Shaping a minibinder for a phage portal protein

A mostly helical surface that mixes greasy side chains with charged ones poses an awkward chemical problem. A binder has to cover leucines, isoleucines and aromatic rings without leaving the neighboring glutamates and arginines buried and unpaired. The target here is a phage portal protein from Paenibacillus, or possibly one domain of it, and the binder is a helical minibinder of 89 residues. All structures and outcomes below are computed predictions, untested by experiment.

The target sequence is: MNIEITSPSGQRLLSYLSGHYENSDIAKELLQSEGVEFDNLHRLIEETLNQNFVDTATWALERWENELAIPVDRNKPILERRSVVKSKIRGSGPATIELLKTVAQSYERGAIDVIDTVGEYSFEIRFIDTLGVPPNLHDMKAAIEEVKPAHLDVRYAFRYLTVAEVEGMTLQQLENTTLDKFAWG

The starting binder is: DDDDDDYDLDELLERLKKFEDNPEIRKLLEEIKKVKERMVARIDKAFAGTPELAEAREKVKKKSKSLLARSVLEAFAGANPDLAFLLRN

The two are predicted to dock like this:
């Protein structure tokens, strides 16, 4: 009987191997067997976790807070507590950069970059689009301090008009630009 | 060959272990480990008696582990995007 790969994961695995094994019945049997197991596991994960995550978050929220070293404050609105936990979950992996970027971006409409200075245990939050000091900076700083690892320092770098950019502006562009878009010193 | 987005199954398992206090996560962790172990055993059996193909055997193991990790992450993304984001790194 011809061995064919009918498993979606088995077909993906064949493509990962560049199709070198298309004509091997032994290889096809192997890839089909693995693919079926991967497909079944995928379905098991989905079925297990399609339980309402919100219900788990109500009783498990304190567990998540303790695991993530977030002080438990039952007087806070539940939505605020969940927001802090979600921010920390996104930063529990190796990329603290993504956590800080996600939190900072929630307070700023312009593009932000986060630059890791690993040898100094510090991060720089750089404002790419917004000129001058952003209006929500105070709230952003408070949120960053609540979620950043205690061992990391955070710096803020603002974008100001360069001399070249000013030199390229028309008079009307200059009249429409507030003074806080220029560096103060 | 130059595949910078290969998923590291062992790293995924270590991150998932941080949430093993949840009985559902603990059960899934065990099932993923069982699938990994059976996968390795099947590959070793298929290459039994062909020591000259050792490089091919290890390549099949590496790509199979990467697909398993990707499939697990895709399933988590469908069911729980916040947890999937955490496990991705």

The binder meets the target mainly through its second and third helices. Each step makes several mutations in the running best, initially the starting binder, so an outcome belongs to the whole set.

Step 1 changes Glu24 to Val in helix 2 and Glu74 to Ala in helix 3, and the model says this weakens the interface. Val24 keeps the contact with target Thr48 and adds Asn52, but Ala74 cannot form the glutamate's salt bridge to target Arg12. The pose also shifts. Losing the charge pair is a plausible cost, and the starting binder stays.

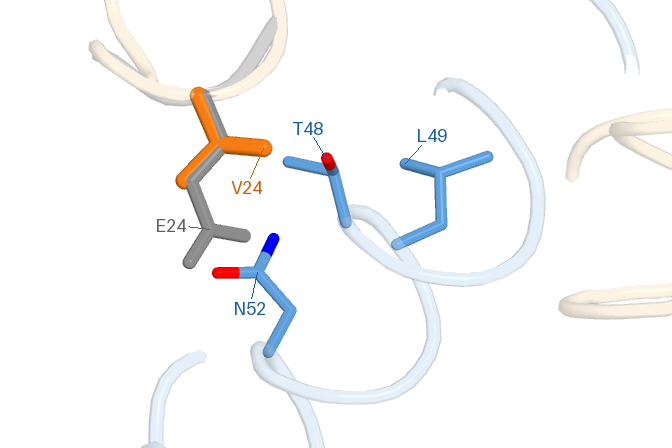
Glu24 to Val near target Thr48, Leu49 and Asn52, with the old binder laid onto the new pose, the old side chain gray, the new one orange and target residues blue. These views use one predicted model apiece and draw its polar contacts as dashes; the text goes by what most predictions agree on, which may be fewer bonds.

Step 2 changes Ala56 to Asp and Val72 to His, both in helix 3, and the predicted call is far worse. Ala56 only grazes target Tyr21, while Val72 rests against target Ile45. The variant has no reliable pose, so its contacts cannot be read, but polar groups may sit badly beside these hydrophobic partners.

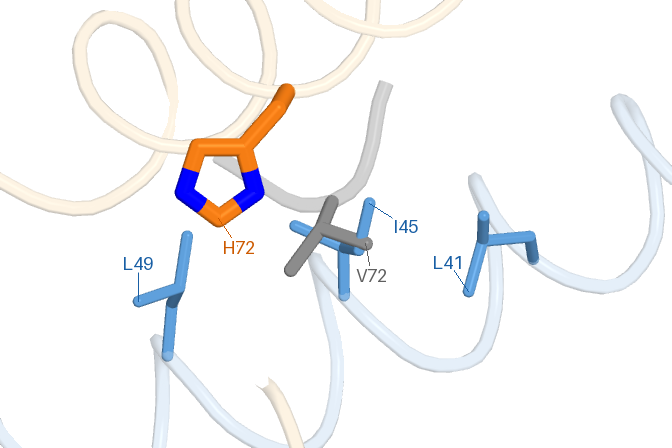
Val72 to His, with target Leu41, Ile45 and Leu49.

Step 3 changes Val60 to Lys and Phe76 to Tyr, also in helix 3. Relative to the running best, this greatly reduces predicted binding. Val60 lies against target Leu17 and Tyr21, and Phe76 against target Ile45 and Leu49. The model cannot place the variant with confidence, perhaps because a charge or a hydroxyl would have to give up water to enter these greasy patches.

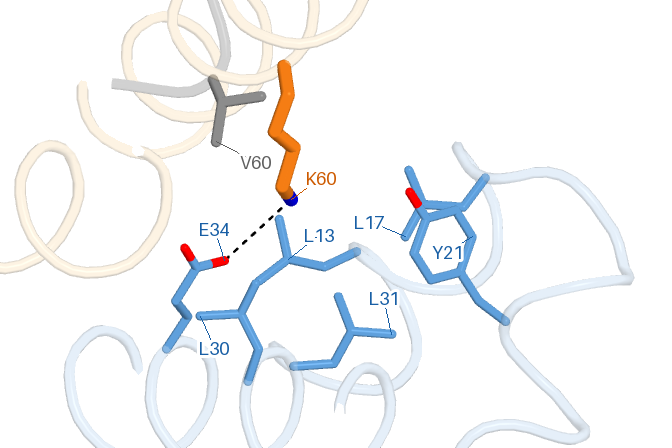
Val60 to Lys, with target Leu13, Leu17, Tyr21, Leu30, Leu31 and Glu34.

Step 4 changes Glu24 to Met and Arg38 to Trp in helix 2, and the variant is predicted to bind more tightly than the running best. Met24 keeps the contact with target Thr48, now without a charge. Trp38 gives up a salt bridge to target Glu37 but spreads across target Ser33, Glu34 and Glu37. The pose shifts, and the binder's Arg42 trades its own bridge to that glutamate for contact with target Leu30. Broader packing may offset the lost charge pairs. Both mutations carry forward.

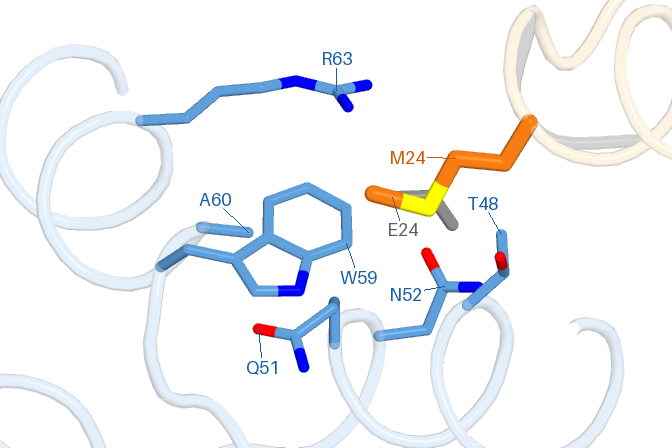
Glu24 to Met, with the old binder laid onto the new pose, near target Thr48, Gln51, Asn52, Trp59, Ala60 and Arg63.

Step 5 changes Met24 to Asn and Glu74 to Asp, and predicted affinity decreases. Asn24 still meets target Thr48 and gains a hydrogen bond to target Asn52. Asp74 keeps the negative charge but, being one carbon shorter, hardly reaches target Arg12, and the salt bridge disappears. This suggests that reach matters as well as charge. The running best is unchanged.

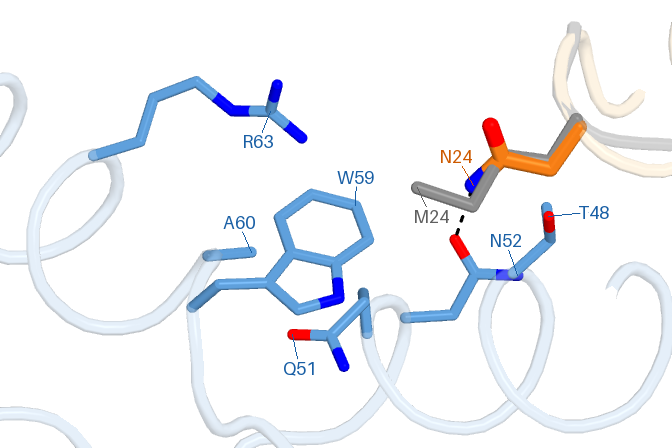
Met24 to Asn, with target Thr48, Gln51, Asn52, Trp59, Ala60 and Arg63.

Step 6 introduces Lys59 to Arg and Ala75 to Ile in helix 3, and binding is expected to weaken sharply. Lys59 only brushes target Leu17 and Ser18, whereas Ala75 already sits against target His42 and Ile45. No dependable pose emerges. A branched isoleucine may not fit where a methyl group is enough to make contact.

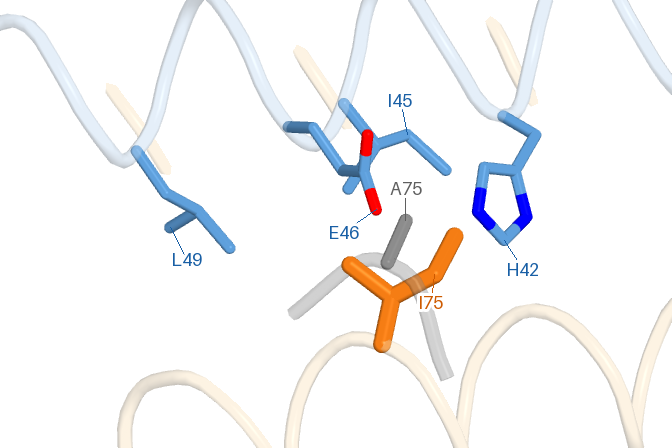
Ala75 to Ile, with target His42, Ile45, Glu46 and Leu49.

Step 7 changes Asp4 to Tyr in the N-terminal loop, along with Ser71 to Thr, Ala75 to Gly and Phe76 to Ala in helix 3. The model says this strengthens the interface. Residue 4 has no steady contact before or after. Thr71 exchanges the serine's hydrogen bonding to target His42 for packing against target Phe38 and His42, while Gly75 and Ala76 largely let go of target Ile45 and its neighbors. Elsewhere, binder Asn22 gains a hydrogen bond to target Asn52, binder Lys27 meets target Thr48, and binder Ala79 meets target Glu46. Less bulk may let the helices settle more favorably. All four mutations carry forward.

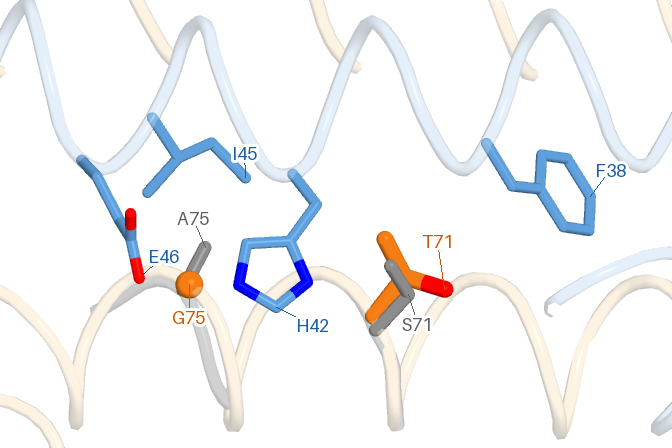
Ser71 to Thr and Ala75 to Gly, with target Phe38, His42, Ile45 and Glu46.

Step 8 changes Ser64 to Leu and Glu74 to Tyr in helix 3, and the predicted call is far worse. Ser64 hydrogen bonds to target Glu34, and Glu74 pairs with target Arg12. The variant yields no trustworthy pose. Leucine cannot supply that hydrogen bond, nor tyrosine that charge, so either loss could be responsible.

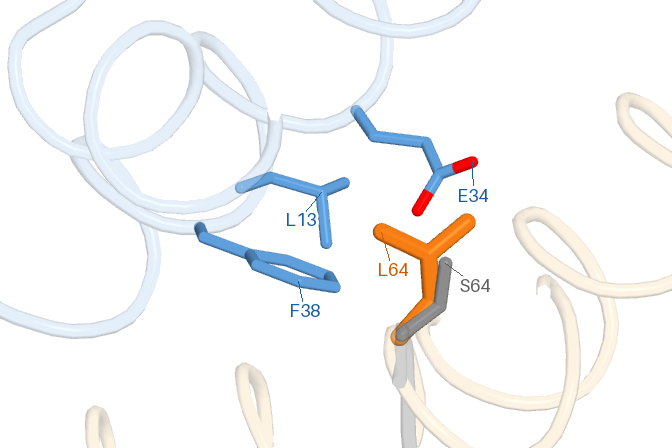
Ser64 to Leu, with the variant laid onto the earlier design's pose, near target Leu13, Glu34 and Phe38.

Step 9 changes Tyr4 to His and, in helix 3, Arg70 to Lys, which does essentially nothing to predicted binding. His4 just brushes target Tyr16. Lys70 loses the arginine's hydrogen bond to that tyrosine and lies against target Arg12, still positive beside positive. Meanwhile binder Asp3 gains a salt bridge to the same target arginine, which may compensate. Neither mutation is kept.

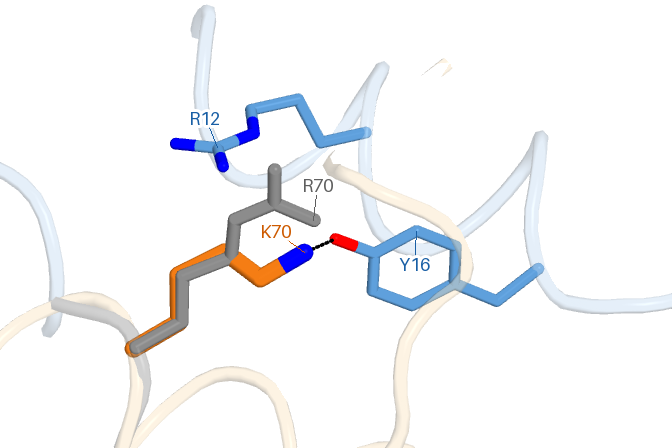
Arg70 to Lys, with target Arg12 and Tyr16.

Step 10 changes Asn80 to Asp in the loop after helix 3 and Leu86 to Tyr in helix 4, and the variant is predicted to bind more tightly than the running best. Asp80 rests on target Phe53, which the asparagine only grazes. Residue 86 has no steady contact with either side chain. So small a difference in contacts hardly explains the gain. Both mutations carry forward.

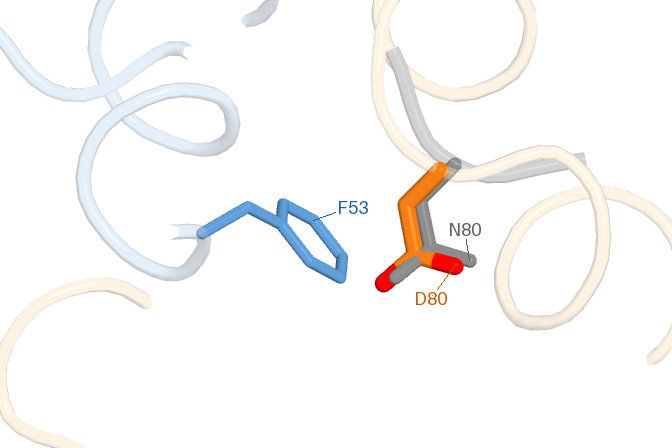
Asn80 to Asp, with target Phe53.

Step 11 changes Tyr4 to Trp, Ser64 to Asn, Arg70 to Met and Ala76 to Glu, and predicted affinity falls steeply. Tyr4 by now lies against target Tyr16, and Trp4 does the same. Asn64 loses the hydrogen bond to target Glu34. Met70 removes the like charge beside target Arg12, but also the hydrogen bond to target Tyr16. Glu76 brings a carboxylate against target Leu49. The lost bonds and that poorly matched charge are all possible causes, and the running best stays.

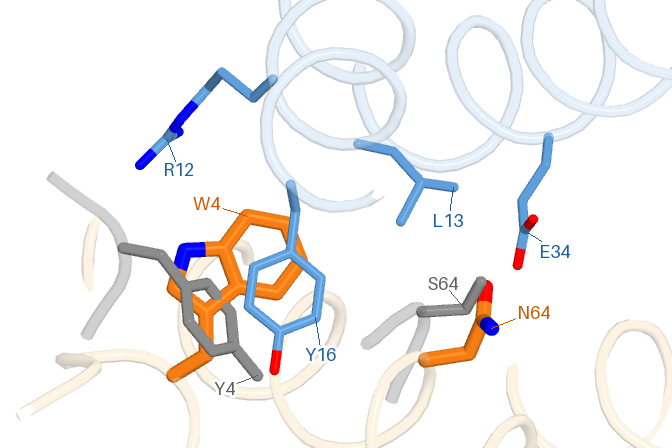
Ser64 to Asn and Tyr4 to Trp, with target Arg12, Leu13, Tyr16 and Glu34.

Step 12 introduces Ala46 to Leu in helix 2 and Asp80 to Asn, and binding is expected to weaken. Leu46 keeps the contact with target Leu30 and adds Ile26, while Asn80 still touches target Phe53. Binder Ile43 loses target Glu34, but the contacts offer no clear explanation. Together with step 10, the result hints that aspartate suits position 80, although neither step isolates it.

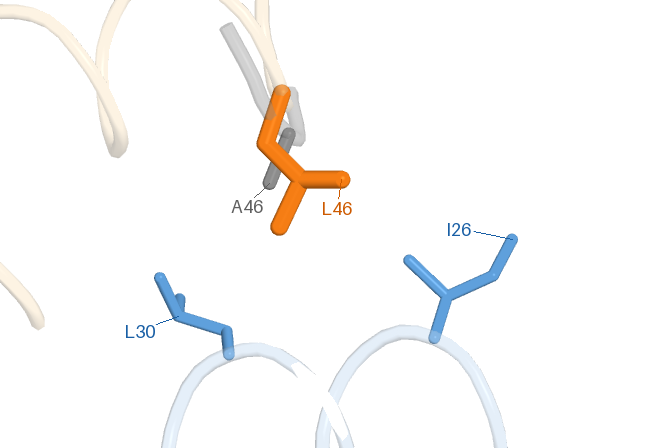
Ala46 to Leu, with target Ile26 and Leu30.

Step 13 changes Asn22 to Tyr in the loop before helix 2 and Gly78 to Leu in helix 3, and the model says this greatly weakens the interface. Tyr22 trades the hydrogen bond to target Asn52 for contact with target Trp59. Leu78 presses on target His42 and Glu46, where glycine makes almost no contact. Binder Met24 leaves target Thr48, Gln51 and Trp59 for Phe53, so the added bulk seems to displace useful packing. The variant is set aside.

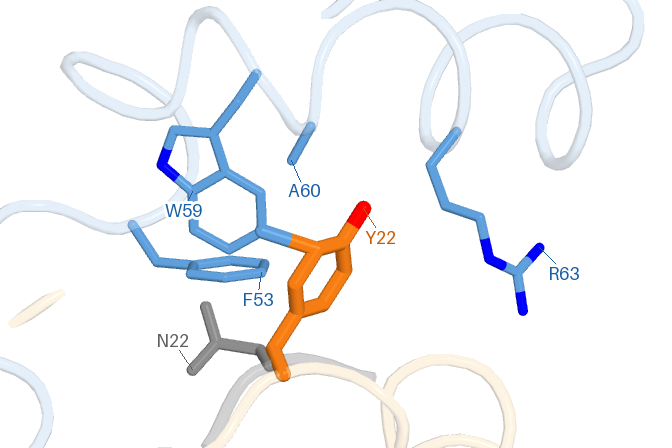
Asn22 to Tyr, with the old binder laid onto the new pose, near target Phe53, Trp59, Ala60 and Arg63.

Step 14 changes Met39 to Leu in helix 2 and Glu74 to Ile, and the predicted call is far worse. In the running best, Met39 lies against target Phe38 and Glu74 bridges to target Arg12. The variant's placement is too uncertain to interpret. Isoleucine cannot make the bridge, which fits the other losses involving position 74, though the less flexible leucine may also contribute.

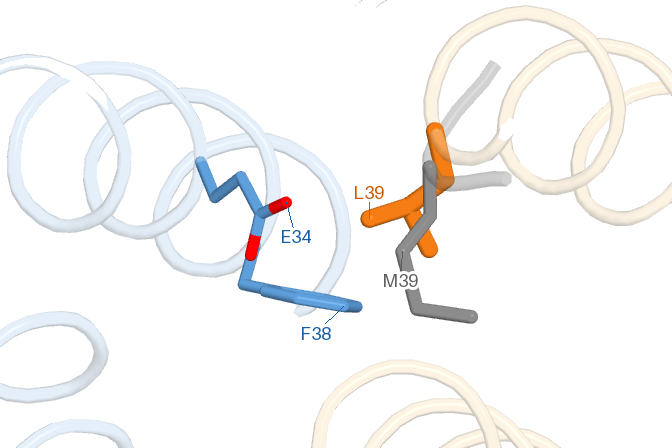
Met39 to Leu, with target Glu34 and Phe38.

Step 15 changes Leu28 to Ile and Trp38 to Arg in helix 2, with essentially no effect on predicted binding. Ile28 covers target Ile45, Thr48 and Leu49 just as leucine does. Arg38 covers less surface than tryptophan, but it and binder Arg42 regain their salt bridges to target Glu37. Packing and charge pairing look like comparable options here, which cautions against crediting tryptophan alone for step 4. The running best stays.

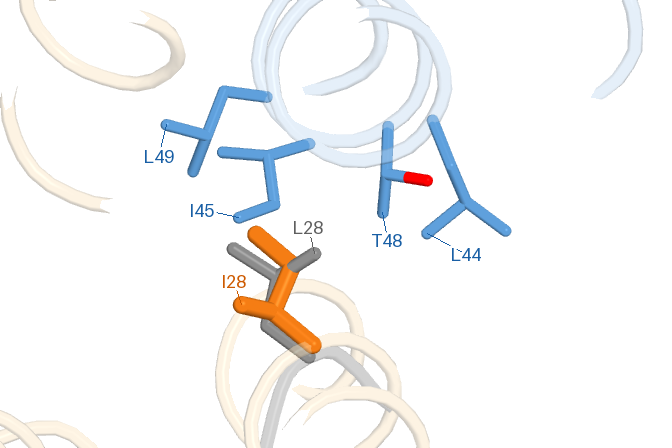
Leu28 to Ile, with target Leu44, Ile45, Thr48 and Leu49.

Step 16 changes Met24 to Val, Val35 to Ala, Arg42 to Leu and Ser64 to Lys, and the variant is predicted to bind far less tightly than the running best. Each of the helix 2 replacements gives up a contact: Val24 loses target Trp59, Ala35 loses target Phe38, and Leu42 loses target Leu30. Lys64 replaces the serine's hydrogen bond to target Glu34 with a salt bridge and touches target Leu13. That bridge does not rescue the variant, perhaps because too much packing is lost or lysine crowds the site.

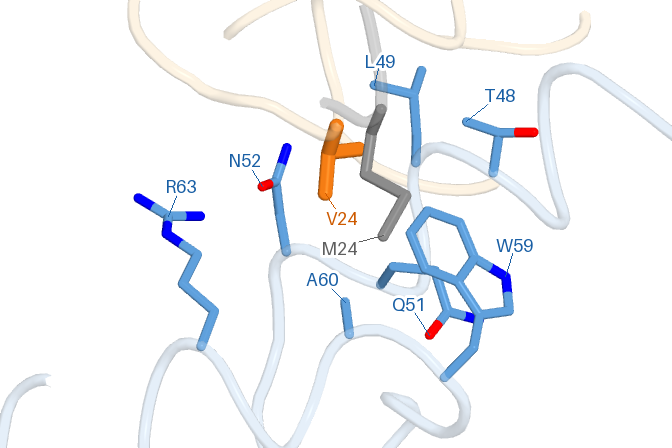
Met24 to Val, with target Thr48, Leu49, Gln51, Asn52, Trp59, Ala60 and Arg63.

Step 17 changes Tyr4 to Asp and Ala76 to Phe, and predicted affinity decreases. Asp4 loses hold of target Tyr16, while Phe76 again covers target Ile45 and Leu49. The contacts that binder Asn22, Lys27 and Ala79 gained in step 7 all disappear. This supports the idea that a large residue at 76 packs locally at the expense of the wider fit, though the lost tyrosine may matter too.

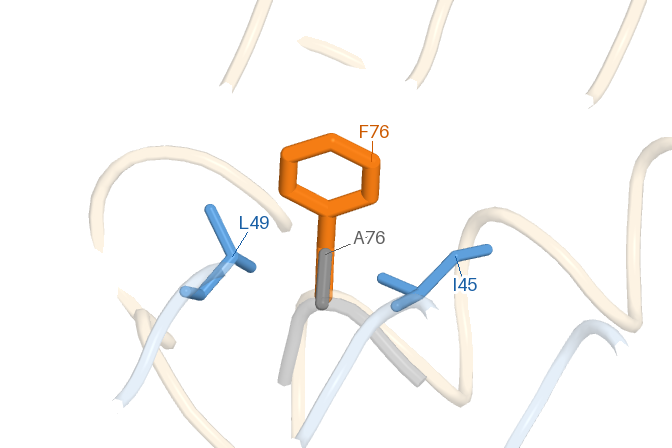
Ala76 to Phe, with target Ile45 and Leu49.

The best design overall comes from step 10. It is predicted to bind far better than the starting binder, with a confidently modelled interface, and it carries Tyr4, Met24, Trp38, Thr71, Gly75, Ala76, Asp80 and Tyr86.

Its sequence is: DDDYDDYDLDELLERLKKFEDNPMIRKLLEEIKKVKEWMVARIDKAFAGTPELAEAREKVKKKSKSLLARTVLEGAAGADPDLAFYLRN

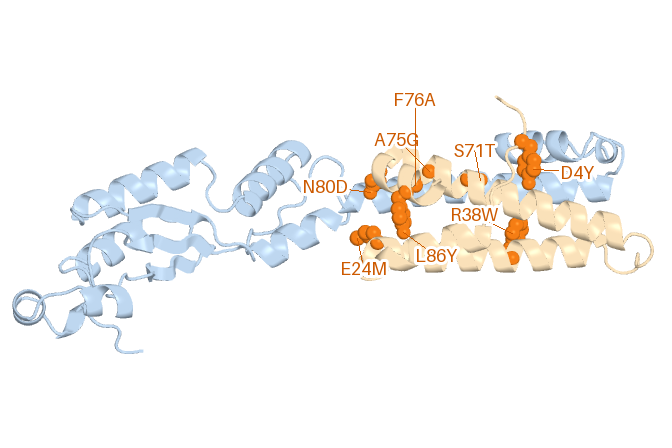
The whole final complex, with the target pale blue, the binder pale orange and side chains that differ from the start as orange spheres.

For this target, the predictions favor a hydrophobic center. Binder Leu28, Ile32, Val35, Met39, Leu68, Thr71 and Val72 cover the stripe formed by target Phe38, Leu41, Ile45 and Leu49, with isoleucine apparently also acceptable at 28. Binder Val60 and Leu67 cover the patch around target Leu13, Tyr16, Leu17 and Tyr21. At the edges, the favored binder residues are a long, uncharged Met24 reaching target Trp59, an Asp80 beside target Phe53, and either tryptophan or arginine at 38 facing target Glu37.

The predictions also favor keeping a few well-placed polar partners: binder Glu74 for target Arg12, binder Ser64 for target Glu34, and binder Asn22 for target Asn52. Every variant replacing one of them fares worse, though always alongside other mutations. With the same caution, they argue against charged or polar groups at binder positions 60 and 72, and against bulk at 75, 76 and 78, where small residues seem to let the rest of the interface settle.